# Nanobody substitutions against a restriction endonuclease S subunit

The target is a bacterial restriction endonuclease subunit S, possibly just one domain of it. Its binding site consists largely of loops and short helical stretches, where charged and polar side chains mix with hydrophobic ones.

Target sequence: FPLPPLAEQKHIAAILDKTQKIIAEHKQMLQKYDTLIKSRFIEMFGDNKYPKISISEMIEGKVPSAKKLFNKTDEIKYIDISSVDNKINEIVGYTEYIFEEAPSRAQQHIRKNDILISTVRPNLKNIAINRLDYKETVASSGFCVLRPKCVPEYLFVAVLQDKFTSDMVAVTTGANYPAIKDSDVLNYEISNPPLKLQQQFATFVQQIDKSKFVVQKSLEKAETLYKSLMQQYFG

Starting nanobody: QVQLAESGGGLVQPGGSLRLSCSASGGSSRIFLMGWYRQAPGKQRELVASIRSTPSGTTNYADSVKGRFTISRDNVEKRVYLEMNNLKPEDTAVYYCNANNEDGEYWGQGTQVTVSS

Backbone model:
């Protein structure tokens, strides 16, 4: 079967290379934004500047059980670990169920700004803050759910710190599948800065998140284009 | 219980290519991570490549295989592939499919890849 002319082959390769460069540049920008947030957190709150308290003192108590809120025929939006993208620490989807048909792990009613921390394989950082504004959102029992009394962005970035992850890994149990308990999270101590400073940090995070959203959407378009070009010319 | 079935191993000359396939079935919780590990004789099992179930399909590769191996998935069929190009003798190992869900980590029985003249 004849190949296209060499000039056409070179043109196709050039387009693919250019698209690949754009993808790489966008990924680098997203990493830079994440580094800025983490660095700002350490700058503002590091080096024992503030007294430490347990995470349990910074949250409302246990979130409600889904069984107490939903009837058998109610529709829910279910969040489990597969709903979390651990590279960007966001919820990227949900599965809809009639409650009676939902997985047995569908146990925790969550609301906007609740923080979800997977208790299995803490090294993977399956951690997200819920930005979905639905009344029927239910999280898996596989998450330790934190409902902040403090500024949510502060607590969210605190549990995203590498130190938190290292300390959680250090307390895992289970030889074959490392896990932590909710109490390991809840008893962990973090700095308790004044709410005003927590809010200043949250404002910074929100501004960075706006820029990240734009870059993330552009990256998705570039990746879709690359896949389409690969399929068109090599599929 | 998640069951994993591998295929595609074999004997290949240096510089050659192979494609491994792994299918997942069973289990009550959704798989969030699949991948491939390998173990050469006398060595510890090491990660080769992994891929997440999210739409972005975030991947991770061992440094020794970057640029030569590609992991991909078929979300509809719960299947993961490893395209191995420019194979070297040091790639010789048993390759194990791996999957993680909220209930546990699961392994296939392994498929032998041998790179030799």

Numbering runs sequentially along each chain, not by an antibody scheme. Residues belong to the nanobody unless marked as the target's. All structures and binding effects here are predictions from scoring modelled interfaces, not measurements. Each variant is compared with the baseline, the best design so far.

## 1. Positions 30, 52, 58 and 102

This variant puts glutamine in place of Arg30 (CDR1), threonine in place of Arg52 and asparagine in place of Thr58 (both CDR2), and histidine in place of Glu102 (CDR3). Arg30 and Glu102 form salt bridges with target Asp80 and Arg105, respectively. Arg52 hydrogen-bonds to target Val84, Asn86 and Asn126, and Thr58 rests against target Lys87.

The calculation strongly disfavors the combination, and no reliable binding mode emerges. Losing two salt bridges is a plausible cause, but no single substitution can be blamed.

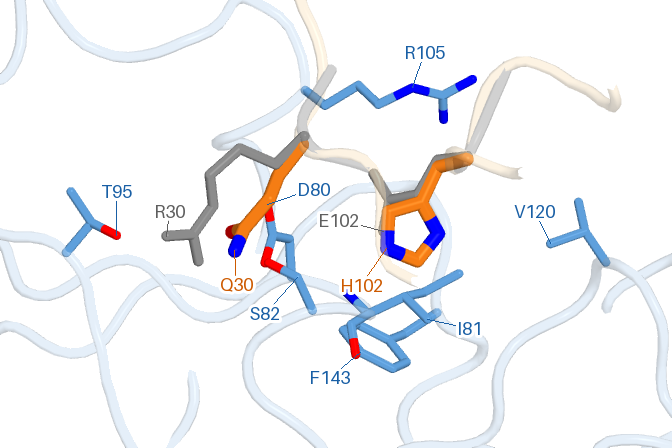
Histidine 102 and glutamine 30 overlaid on the baseline pose near target Asp80, Ile81 and Arg105, with old side chains gray, new ones orange and target residues blue. Here and below, any dashes link polar atoms that lie close in one sampled model; the text counts only contacts that most of the models share.

## 2. Position 56

Glycine goes in place of Ser56, a CDR2 residue that hydrogen-bonds to target Asp85.

The score is essentially unchanged, so the baseline stays. Gly56 makes no lasting contact, and Thr54 stops packing against target Asp85. These interactions apparently contribute little.

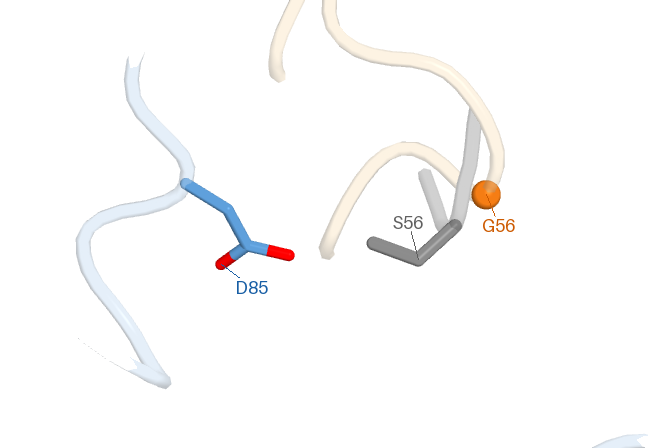
Glycine in place of Ser56, beside target Asp85.

## 3. Positions 29, 58, 100 and 103

Here we have asparagine in place of Ser29, proline in place of Thr58, glycine in place of Asn100 and threonine in place of Asp103. Ser29 grazes target Arg105, with which Asp103 forms a salt bridge. Thr58 lies against target Lys87, and Asn100 hydrogen-bonds to target Arg121.

This variant is far inferior by the score and cannot be placed with confidence. CDR3 gives up partners for two target arginines, which may explain it, although proline could also distort CDR2.

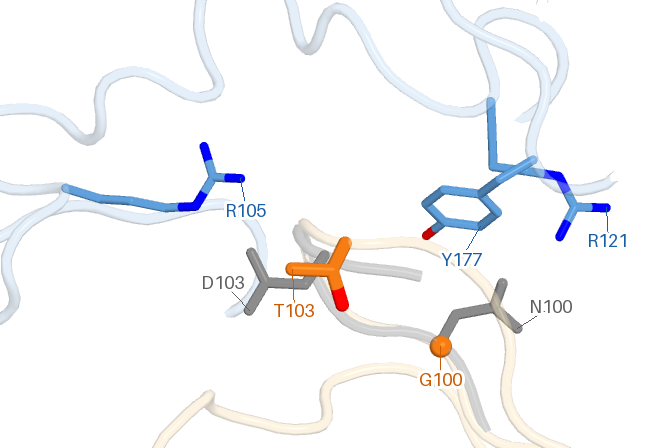
Threonine 103 and glycine 100 overlaid on the baseline pose, with target Arg105, Arg121 and Tyr177.

## 4. Position 29

This time it is glutamate in place of Ser29, the CDR1 residue just within reach of target Arg105.

The calculation has no real preference, and serine stays. Glu29 hydrogen-bonds to target Tyr78 and packs against target Arg105, but both it and Glu102 now lie near target Asp80. Repulsion between the acids may cancel the gains.

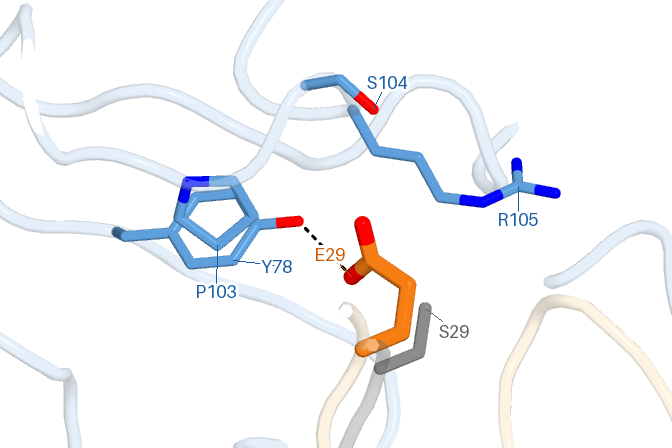
Glutamate in place of Ser29, near target Tyr78, Pro103 and Arg105.

## 5. Position 52

Glycine in place of Arg52 removes a long CDR2 side chain that hydrogen-bonds to target Asn86, Asn126 and the Val84 backbone.

The substitution is favored by the calculation and enters the baseline. Gly52 has no persistent contact itself, but Arg30 gains a hydrogen bond to target Ser83, Ser53 gains one to the target Ser82 backbone, and Phe32 packs against target Val120. Removing the bulk probably lets the neighboring residues settle against the target. A side chain can make several hydrogen bonds and still be in the way.

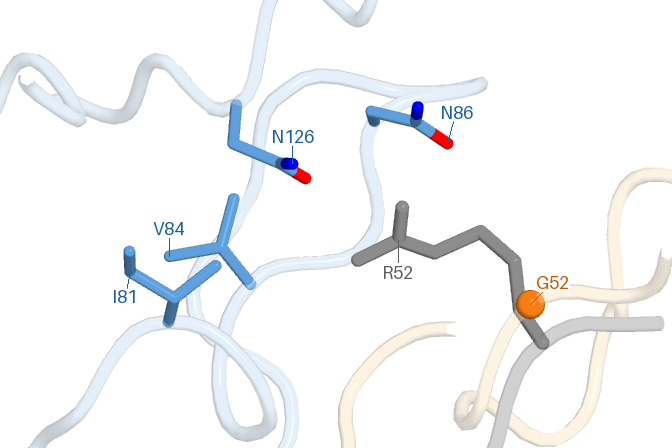
Glycine in place of Arg52, with target Ile81, Val84, Asn86 and Asn126.

## 6. Positions 30, 55, 104 and 105

The substitutions are glutamine in place of Arg30, threonine in place of Pro55, glutamine in place of Gly104 and phenylalanine in place of Glu105. Arg30 pairs with target Asp80, and Glu105 with target Arg121. Glu105 also packs against target Tyr177, which Gly104 only brushes, while Pro55 has no regular partner.

By the score, the result is much inferior, with no dependable pose. Again two salt bridges disappear together, though altered loop shape could matter too.

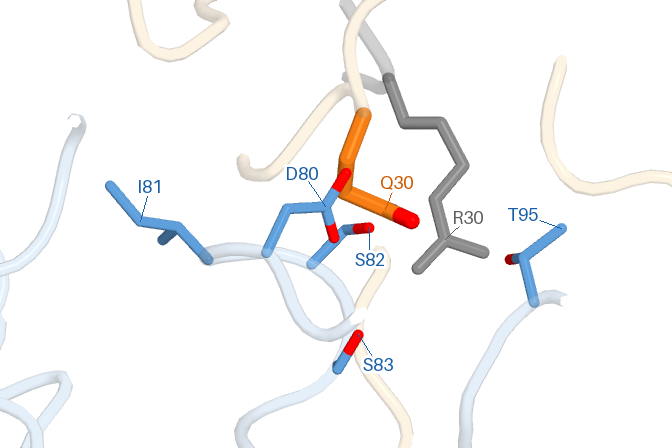
Glutamine 30 overlaid on the baseline pose, near target Asp80, Ser82 and Thr95.

## 7. Position 101

Phenylalanine goes in place of Asn101, a CDR3 residue whose backbone hydrogen-bonds to target Tyr177.

The calculation disfavors this heavily and finds no convincing complex. A backbone bond does not need any particular side chain, so the ring more likely crowds its surroundings or reshapes the loop.

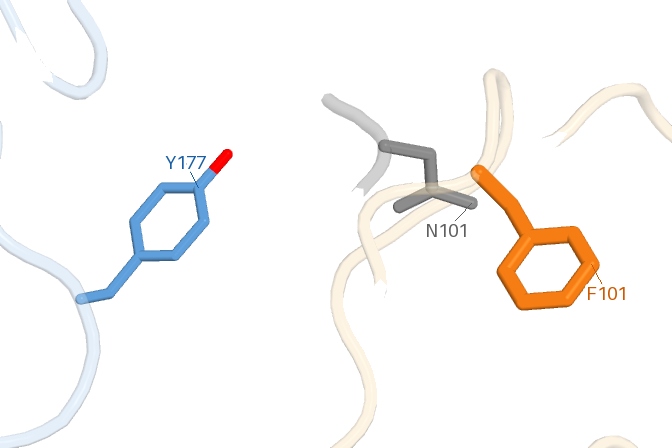
Phenylalanine in place of Asn101, with target Tyr177.

## 8. Position 100

Next is tryptophan in place of Asn100, which in the current baseline hydrogen-bonds to target Arg121 and packs against both it and target Tyr177.

Tryptophan is inferior by a wide margin in the score, and the placement becomes uncertain. Its indole is probably too large here, and it lacks the amide oxygen that can accept a hydrogen bond from arginine.

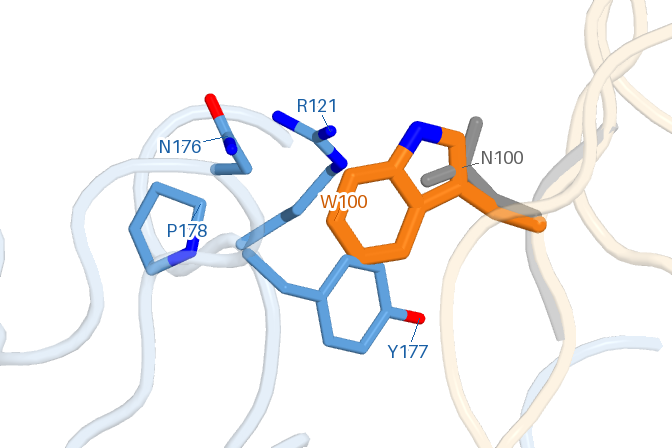
Tryptophan 100 overlaid on the baseline pose, among target Arg121, Asn176, Tyr177 and Pro178.

## 9. Position 101

Leucine in place of Asn101 changes the residue whose backbone bonds to target Tyr177.

It is sharply disfavored by the calculation, without a trustworthy pose. Taken with phenylalanine, this suggests that sizeable hydrophobic side chains do not suit the position.

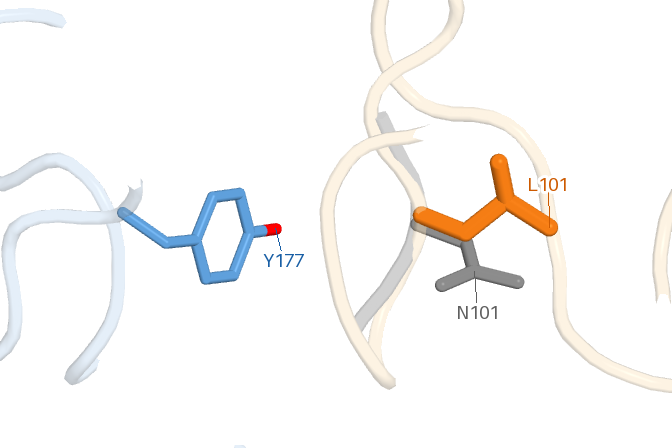
Leucine 101 overlaid on the baseline pose, beside target Tyr177.

## 10. Positions 30, 53, 100 and 103

This variant has tyrosine in place of Arg30, asparagine in place of Ser53, aspartate in place of Asn100 and tyrosine in place of Asp103. Arg30 and Asp103 form salt bridges to target Asp80 and Arg105. Ser53 hydrogen-bonds to the target Ser82 backbone, and Asn100 to target Arg121.

The set is far inferior by the score, and its binding mode is unresolved. Aspartate could in principle pair with target Arg121, but any benefit cannot be separated from the other changes.

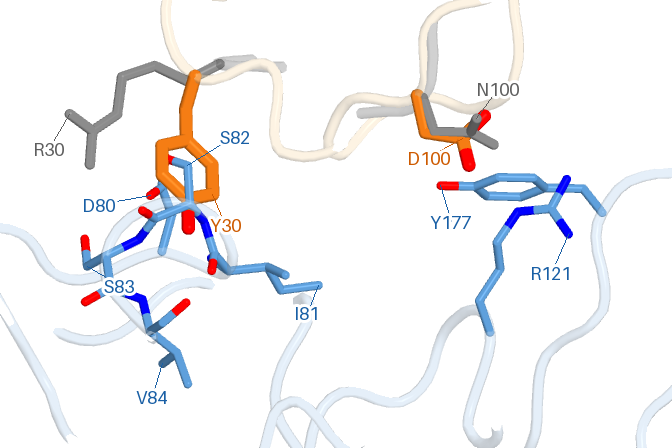
Tyrosine 30 and aspartate 100 overlaid on the baseline pose, with target Asp80, Ser82, Arg121 and Tyr177.

## 11. Position 32

Tyrosine goes in place of Phe32, the CDR1 ring that sits against target Ile81, Ser82 and Val120.

The two are about level by the score, and phenylalanine is retained. Tyr32 preserves the packing and adds a hydrogen bond to target Tyr177. That bond may only repay the cost of taking the hydroxyl out of water.

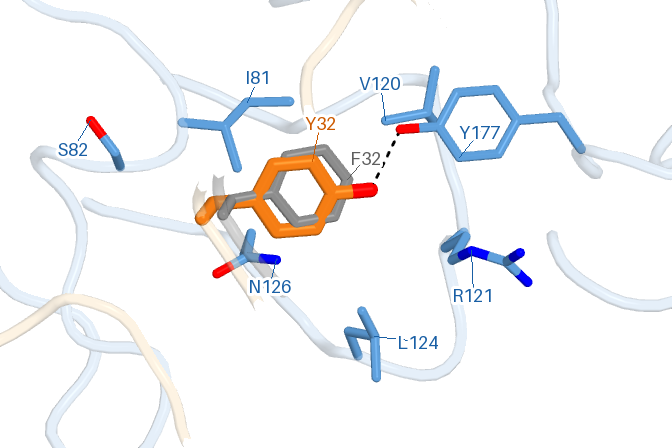
Tyrosine in place of Phe32, with target Ile81, Ser82, Val120 and Tyr177.

## 12. Position 30

Histidine in place of Arg30 replaces a salt bridge to target Asp80 and hydrogen bonds to target Ser82, Ser83 and Thr95.

The calculation favors neither, leaving the baseline as it is. His30 hydrogen-bonds to target Asp80 and Tyr97 and packs against target Asp80 and Thr95. Another polar partner can apparently stand in for the salt bridge.

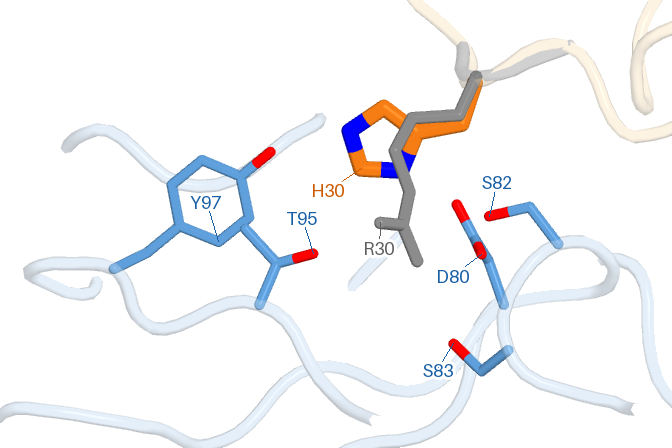
Histidine in place of Arg30, near target Asp80, Thr95 and Tyr97.

## 13. Position 104

Here asparagine goes in place of Gly104, which makes only glancing contact with target Tyr177.

The calculation strongly disfavors it. Asn104 finds no stable partner, and Arg30 loses its hydrogen bond to target Ser83. These small changes hardly explain so large a drop. CDR3 may depend on a backbone conformation that glycine adopts most easily.

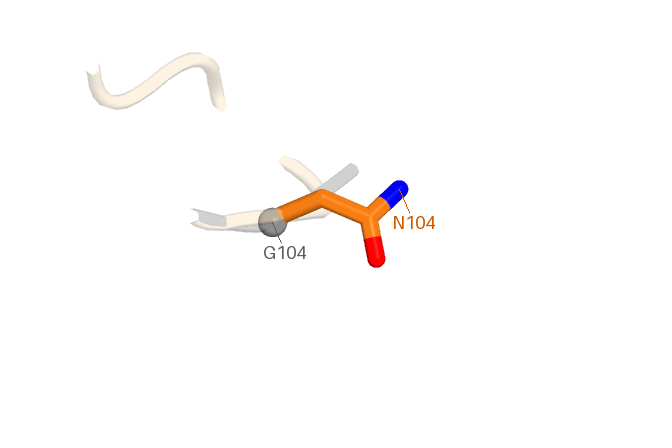
Asparagine in place of Gly104, with the baseline nanobody overlaid on the new pose and no target residue near enough to draw.

## 14. Positions 32, 53, 56 and 102

This combines methionine in place of Phe32, leucine in place of Ser53, glycine in place of Ser56 and phenylalanine in place of Glu102. Phe32 packs against target Ile81, Ser82 and Val120, and the two serines hydrogen-bond to target Ser82 and Asp85, respectively. Glu102 forms a salt bridge with target Arg105 and hydrogen-bonds to target Ser140 and the Ile81 backbone.

The variant is markedly inferior by the score, with no credible pose. Gly56 was neutral on the earlier baseline, so suspicion falls on the other three. Phenylalanine, for instance, cannot reproduce the polar network of Glu102.

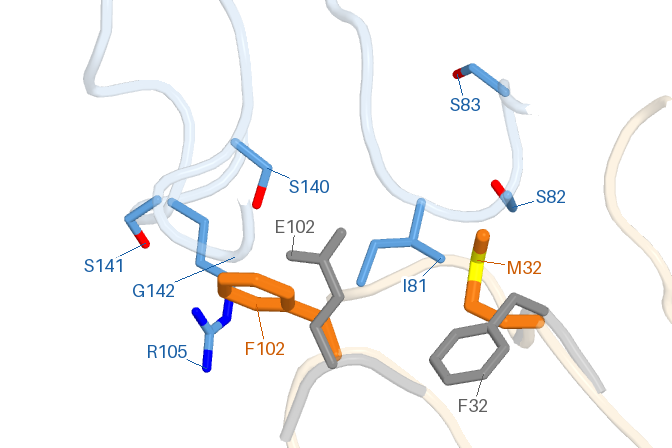
Phenylalanine 102 and methionine 32 overlaid on the baseline pose, near target Ile81, Ser82, Arg105 and Ser140.

## 15. Positions 31, 54, 57 and 101

The substitutions are proline in place of Ile31, glycine in place of Thr54, alanine in place of Gly57 and threonine in place of Asn101. Ile31 skims target Ser82, while Thr54 hydrogen-bonds to target Asp85 and packs against it and target Val92. Gly57 has no consistent contact, and the Asn101 backbone bonds to target Tyr177.

This design is superior by the score, and all four are carried forward. Pro31, Gly54 and Ala57 touch the target only lightly, and the small, polar Thr101 keeps the backbone bond. The gains appear nearby: Phe32 packs against target Leu124, Ser53 against target Ser82, and Pro55 against target Val92. Better seating of the loops is a reasonable inference, though no one substitution can take the credit.

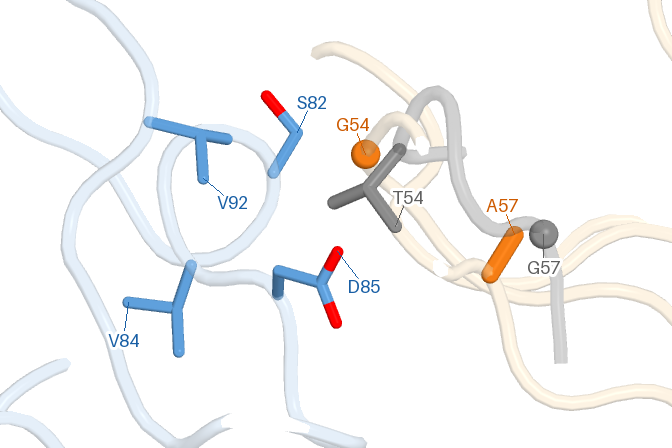
Glycine in place of Thr54 and alanine in place of Gly57, with target Ser82, Val84, Asp85 and Val92.

## 16. Positions 28, 30, 55 and 103

Now there is asparagine in place of Ser28, tyrosine in place of Arg30, glycine in place of Pro55 and tyrosine in place of Asp103. Ser28 grazes target Pro103, and Pro55 packs against target Val92. Arg30 and Asp103 pair with target Asp80 and Arg105.

The score shows little difference, and the baseline stands. However, the nanobody binds the modelled target in another pose: Tyr30 packs against target Lys135, Tyr103 hydrogen-bonds to target Arg111, and Asn28 and Gly55 have no settled contacts. The tie therefore does not show that the original pose tolerates these substitutions.

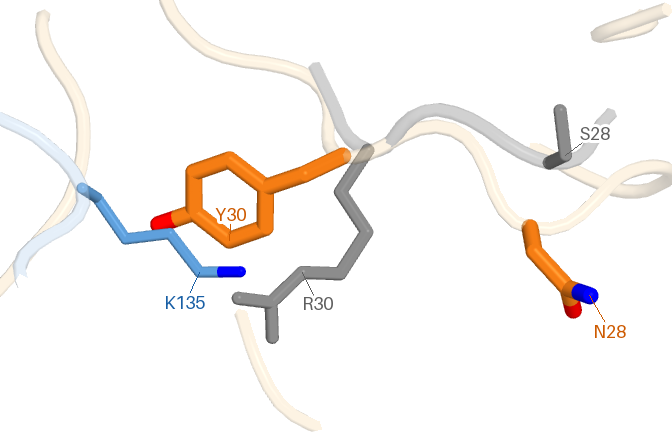
Tyrosine 30 and asparagine 28 with target Lys135, the baseline nanobody overlaid on the new pose.

## 17. Position 32

Methionine goes in place of Phe32, whose ring now contacts target Ile81, Ser82, Val120 and Leu124.

The calculation disfavors it severely and yields no reliable pose. Since tyrosine was tolerated earlier, this patch seems to need a flat, rigid ring, and hydrophobicity alone is not enough.

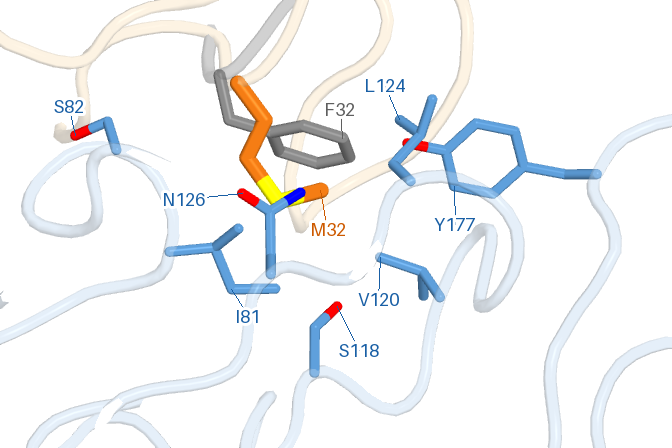
Methionine 32 overlaid on the baseline pose, among target Ile81, Ser82, Val120 and Leu124.

## The best design and what the target wants

Variant 15 is the best overall, carrying Pro31, Gly52, Gly54, Ala57 and Thr101. It is superior to the starting nanobody by the score, and its predicted interface is moderately confident.

Final nanobody: QVQLAESGGGLVQPGGSLRLSCSASGGSSRPFLMGWYRQAPGKQRELVASIGSGPSATTNYADSVKGRFTISRDNVEKRVYLEMNNLKPEDTAVYYCNANTEDGEYWGQGTQVTVSS

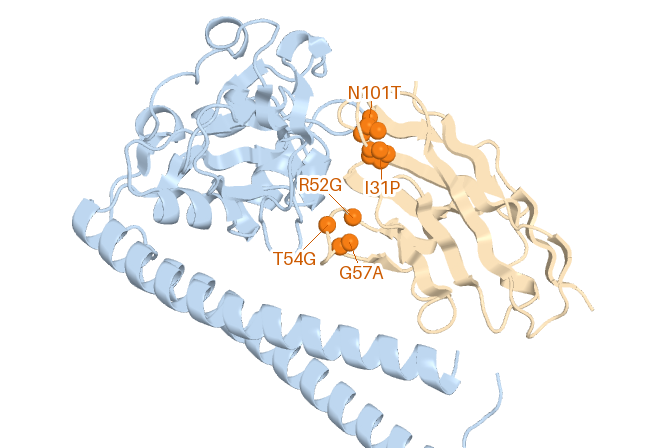
The final complex, with the target pale blue, the nanobody pale orange and side chains that differ from the start as orange spheres.

The predictions favor an aromatic ring at position 32, against target Ile81, Val120 and Leu124, with polar contacts around it. Position 30 needs a partner for target Asp80, and arginine or histidine serves. In CDR3, Asn100 and Glu105 engage target Arg121 and Tyr177, while Glu102 and Asp103 pair with target Arg105. Those three acids look worth keeping, although they were only changed in combination with other substitutions.

Elsewhere the predictions favor small residues: glycine at 52 and 104, and threonine or asparagine at 101. They argue against methionine at 32, tryptophan at 100, leucine or phenylalanine at 101 and asparagine at 104. Extra hydrogen bonds from positions 29 or 32 bring no predicted gain, so the fit of the loops appears to matter more than adding contacts.